A minibinder against a Leptospirillum thioesterase

The starting design is an 89-residue minibinder that lays its third strand alongside a strand of its target, a Leptospirillum protein of the 4-hydroxybenzoyl-CoA thioesterase family. All structures and binding outcomes here are computed, not measured.

Target: MILREGDAIIFSMVTQTDFRVRYSETDGQRRAHHSHYPVWFEMGRADFCRQAGFDYKHLENTGFFLVVARLECQYKSPLEYDDLVRVETRLISLSRKLMTFSYRVINITQHEKFAGEGETLLVCVDRDGRPASLPPDVSERLHSCKTPSKGKIHASFSGG

Starting design: MITITITKEGNVLTLLIVDEERPSQRVRNVYFWPPGASVDDIIEDAANQLLQFAKINGWKEKYEKKLEEFKEKVKEVLEGKPEAILIID

Binder residues Ser24, Arg26, Arg28, Val30 and Phe32 form backbone hydrogen bonds with target Asp18, Gln16, Val14, Ser12 and Ile10, respectively. The intervening side chains rest against target Ile9, Phe11, Met13, Asp47 and Gln51, and the binder's helix also covers Ile9 and Phe11.

The R22Y and Y31L mutant is predicted to bind far worse than the start. Binder Arg22 has no steady contact, whereas Tyr31 lies against target Ile9 and Phe11. Losing that ring may be the cost, but the mutant has no reliable pose and neither change is tested alone.

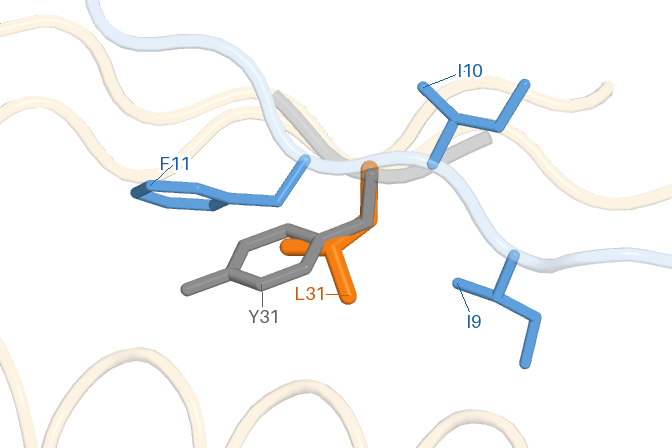
Y31L is shown with the old side chain gray, the new one orange, and target Ile9, Ile10 and Phe11 blue. In every panel, a dashed line is a polar contact in that particular model; the text follows the consensus of the predictions, so the two can differ.

With Q25Y and N57Y included, the binder is expected to fall far short of the running best, still the start. Binder Gln25 rests on target Asp47, and Asn57 grazes target Arg50 and Gln51. The rings may crowd this target helix, though the mutant cannot be placed with confidence.

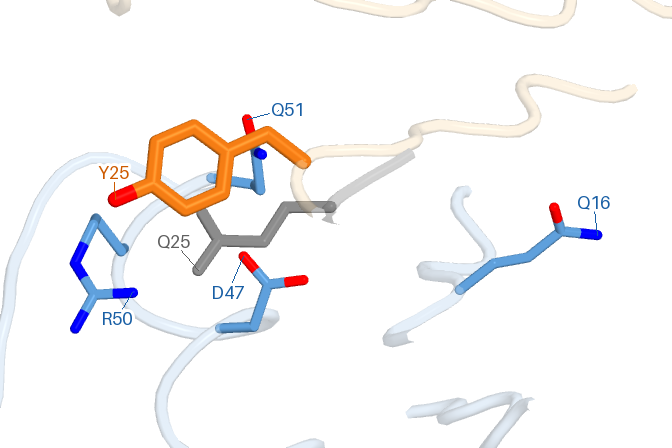
Q25Y is overlaid on the earlier pose near target Gln16, Asp47, Arg50 and Gln51.

When P34T is introduced, predicted binding improves. Binder Pro34 leans on target Asp7, while Thr34 makes a backbone hydrogen bond with target Ala8. Proline lacks an amide hydrogen and restricts the backbone, so replacing it probably lets the strand pairing extend. Binder Ile56 also gains contact with target Ala52, and the change is kept.

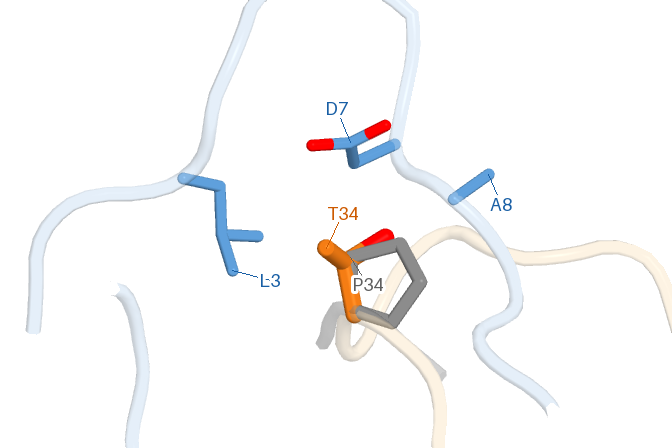
P34T is shown with target Leu3, Asp7 and Ala8.

For the F32T mutant, modelled binding is better, and this change is also kept. Binder Thr32 retains the backbone bond to target Ile10 but gives up the ring's packing there. The contacts do not explain the gain, although threonine's preference for strands may contribute.

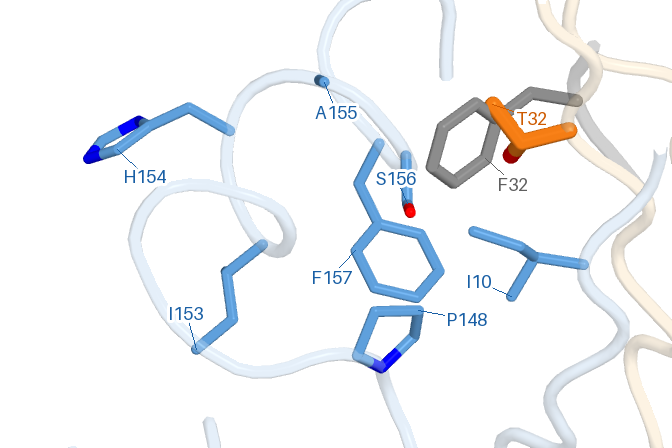
F32T is shown with target Ile10, Pro148 and Ile153 through Phe157.

As long as R26P is included, the binder is predicted to trail the running best by a wide margin. Binder Pro26 touches target Gln16 but loses arginine's backbone bond to it, which plausibly interrupts the pairing. Binder Arg28 gains a hydrogen bond to that glutamine, while Ser24 stops packing against target Asp18.

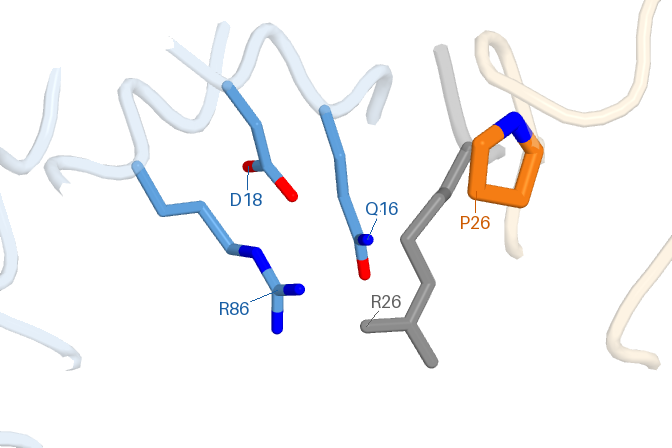
R26P is shown with target Gln16, Asp18 and Arg86.

When V30I and N57Q enter the running best, computed binding improves, and both are carried forward. Binder Ile30 keeps the backbone bond to target Ser12 and now reaches Val14. Binder Gln57 hydrogen-bonds to the backbone and side chain of target Gln51, which asparagine only brushes. Extra reach may help at either site, but the effects cannot be separated.

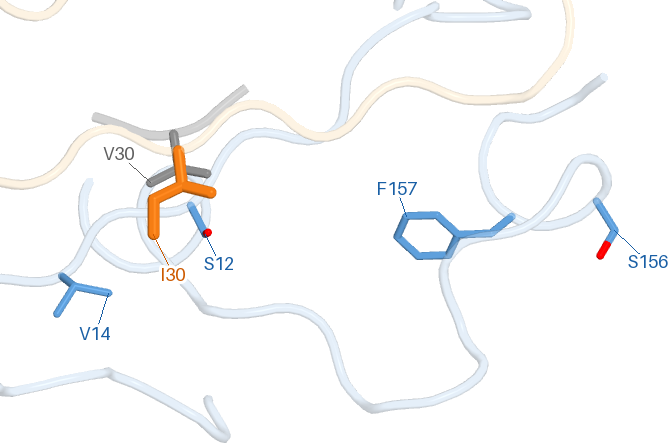
V30I is shown with target Ser12, Val14, Ser156 and Phe157.

The R26Y and D45E mutant is predicted to bind worse. Binder Tyr26 keeps the backbone bond, removes a positive charge near target Arg86, and hydrogen-bonds to that residue and Asp18. Binder Glu45 adds target Met1 to its contact with Ile9. Other contacts form too, though binder Tyr31 leaves target Ile9. Such a seemingly richer interface does not readily explain the decline.

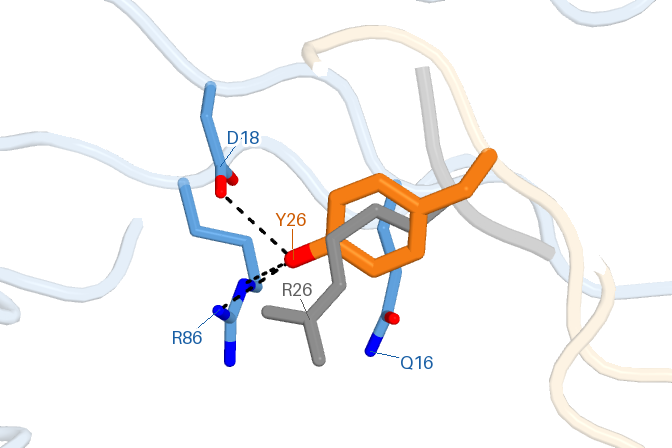
R26Y is shown with target Gln16, Asp18 and Arg86.

With Q25K and I30R, the binder is expected to underperform the running best severely. Binder Lys25 gains a salt bridge with target Asp47 but sits near the positive Arg50. Binder Arg30 keeps its backbone bond yet loses isoleucine's packing against target Val14. Repulsion, lost nonpolar contact or both could be responsible.

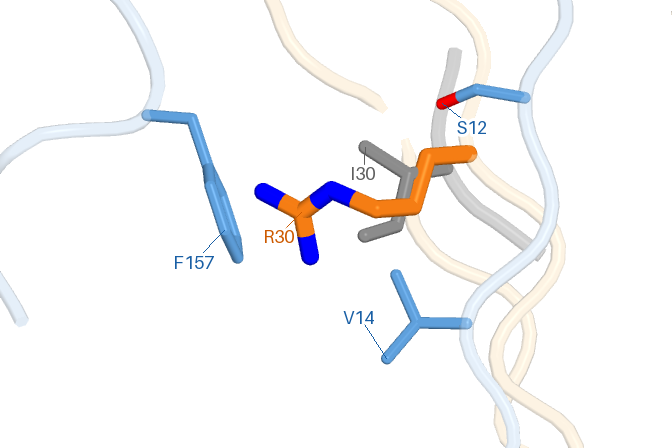
I30R is shown with target Ser12, Val14 and Phe157.

When S24L and D41Y are introduced, predicted binding declines sharply. In the running best, binder Ser24 pairs with and rests on target Asp18, while binder Asp41 has no consistent partner. The mutant finds no dependable placement, so the cause stays open.

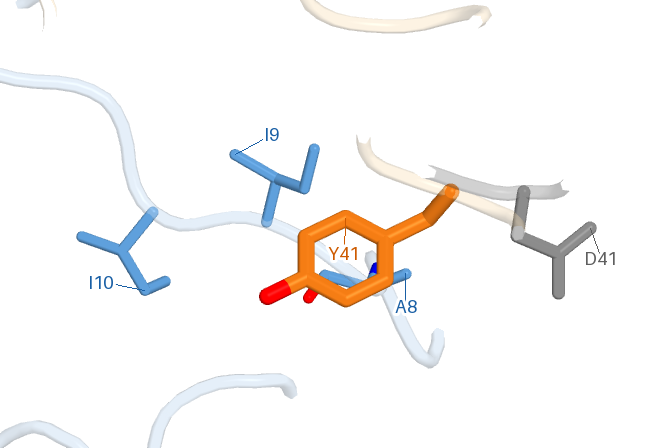
D41Y is overlaid on the earlier pose near target Ala8, Ile9 and Ile10.

For the W33Y mutant, computed binding is about the same, and tryptophan stays. Either ring at binder position 33 lies against target Ile9, suggesting that the smaller one suffices for this contact.

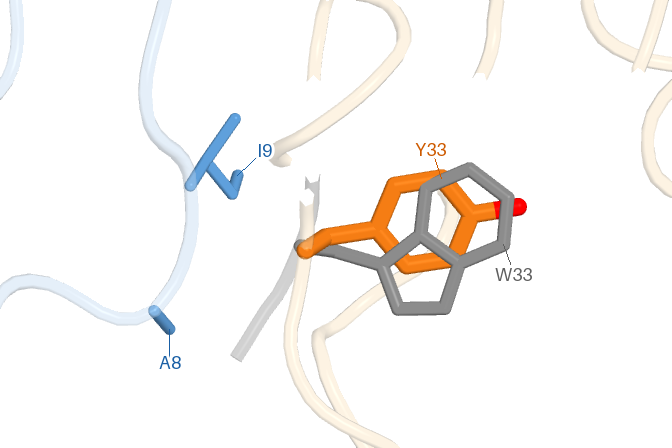
W33Y is shown with target Ala8 and Ile9.

As long as R26M and F53D are present, the binder is predicted to lag far behind the running best. Binder Arg26 pairs with target Gln16, and Phe53 lightly touches target Met13 and Gln51. Losing the arginine may matter, as may putting a charge at a nonpolar helix position, but no trustworthy pose emerges to tell.

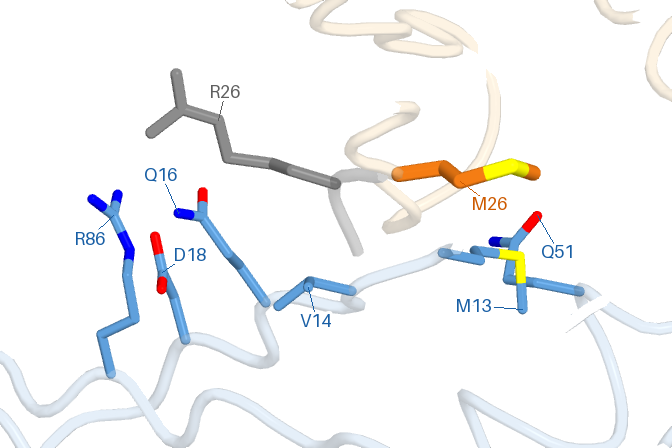
R26M is overlaid on the earlier pose near target residues including Gln16, Asp18 and Arg86.

When R26Q and R28F are introduced, modelled binding drops steeply. The binder's arginines pair with target Gln16 and Val14 and lie near target Arg86 and Arg90. Removing like charges might seem helpful, yet the mutant's position is uncertain and offers no contacts to explain the loss.

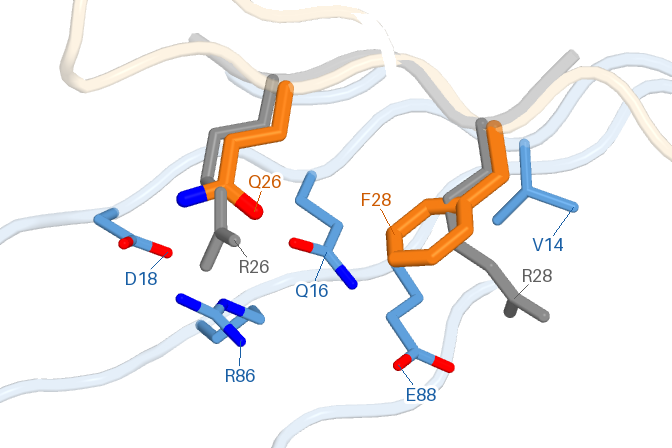
R26Q and R28F are shown with target Val14, Gln16, Asp18, Arg86 and Glu88.

The R26L mutant is predicted to bind far worse. Binder Leu26 keeps the backbone bond to target Gln16 and packs against it, so that bond alone appears insufficient. Binder Phe53 gains contact with target Met13, but binder Ser24 and Ile30 lose their packing against target Asp18 and Val14, perhaps because the strand sits less snugly.

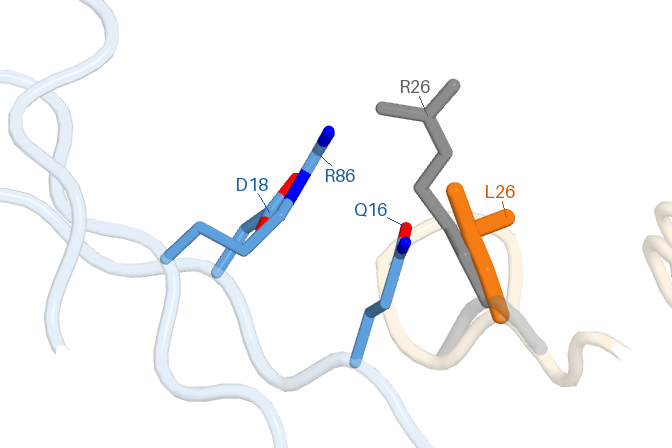
R26L is shown with target Gln16, Asp18 and Arg86.

With R28E and A37V included, the binder is expected to outbind the running best, and both are kept. Binder Glu28 retains the backbone bond to target Val14, hydrogen-bonds to Gln16 and removes the like charge near Arg90. Binder Val37 meets target Asp7 and Ile9, where alanine has no steady contact. Binder Thr34 also adds a hydrogen bond to the target's Ala8 backbone, and binder Asp41 reaches target Leu3. Charge relief and loop packing are both plausible causes.

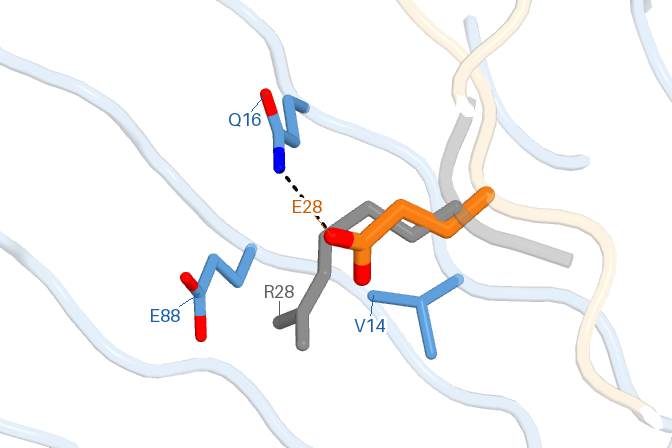
R28E is shown with target Val14, Gln16 and Glu88.

When L16F and N29T are introduced, predicted binding declines. Binder position 16 still only skims target Gln16, and position 29 still rests on target Phe11. Binder Arg26 gains a hydrogen bond to target Gln16 and a salt bridge with Asp18, but binder Ile30 loses contact with target Val14, which may outweigh them.

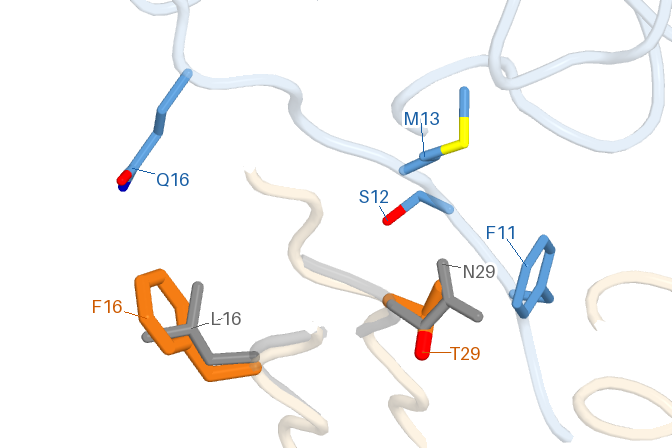
L16F and N29T are shown with target Phe11, Ser12, Met13 and Gln16.

For the R26E and Y31T mutant, computed binding is far worse. Glutamate at binder position 26 could complement target Arg86 but repel Asp18, and binder Thr31 lacks the ring that covers target Phe11. Without a credible pose, these explanations remain conjecture.

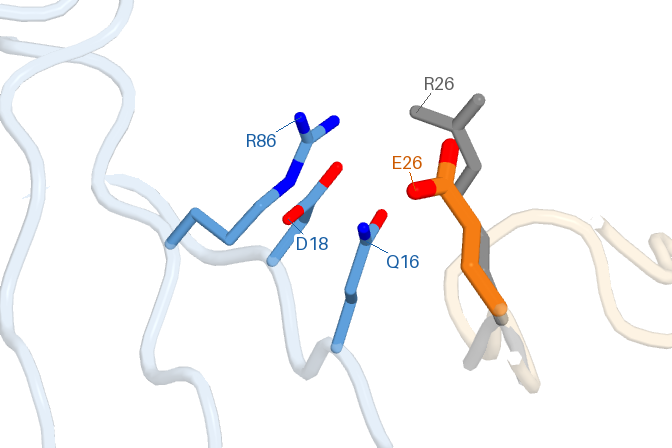
R26E is overlaid on the earlier pose near target Gln16, Asp18 and Arg86.

With I30T and V37W, the binder is predicted to fall far below the running best. Binder Trp37 adds packing against target Ala8 and a hydrogen bond to the Asp7 backbone, but binder Thr30 no longer touches target Val14. The hydrogen bonds from binder Glu28 to target Gln16 and from Thr34 to target Ala8 also vanish. The bulky ring may displace the loop, or threonine may be too small and polar.

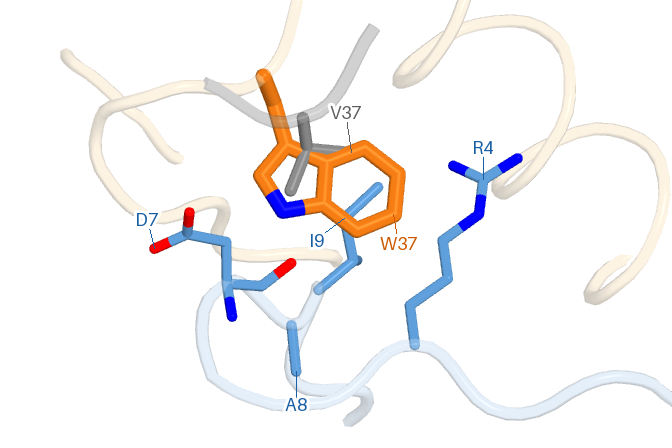
V37W is shown with target Arg4, Asp7, Ala8 and Ile9.

The best design overall carries R28E, V30I, F32T, P34T, A37V and N57Q. It is predicted to bind far better than the start, with a confidently modelled interface.

Final design: MITITITKEGNVLTLLIVDEERPSQRVENIYTWTPGVSVDDIIEDAANQLLQFAKIQGWKEKYEKKLEEFKEKVKEVLEGKPEAILIID

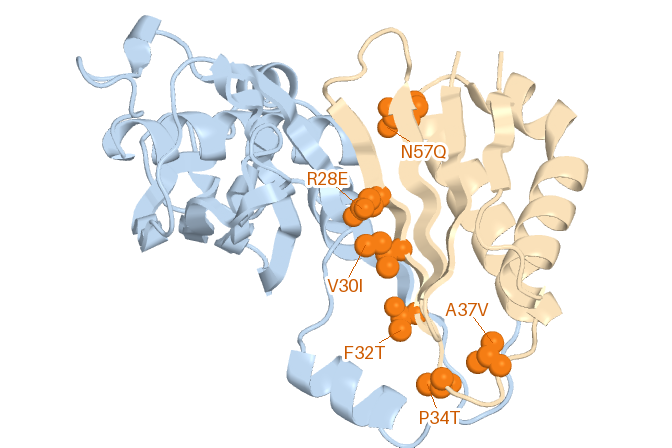
The final complex has the target pale blue, the binder pale orange, and side chains that differ from the start as orange spheres.

Against this target, the predictions favor an unbroken backbone pairing between binder positions 24 to 34 and target Asp18 to Ala8. Along the binder strand they favor arginine at 26, where every mutant with a replacement fares worse, isoleucine at 30 to reach target Val14, and threonine at 32 and 34. Binder rings at 31 and 33 cover target Phe11 and Ile9, with tryptophan or tyrosine serving at 33. Glutamate at 28, a compact nonpolar valine at 37 and a glutamine at 57 that reaches target Gln51 round out the binder, although these, like Ile30, are supported only as paired changes. The predictions disfavor proline within the pairing and, less certainly, polar or charged residues at 30 and loss of the ring at 31.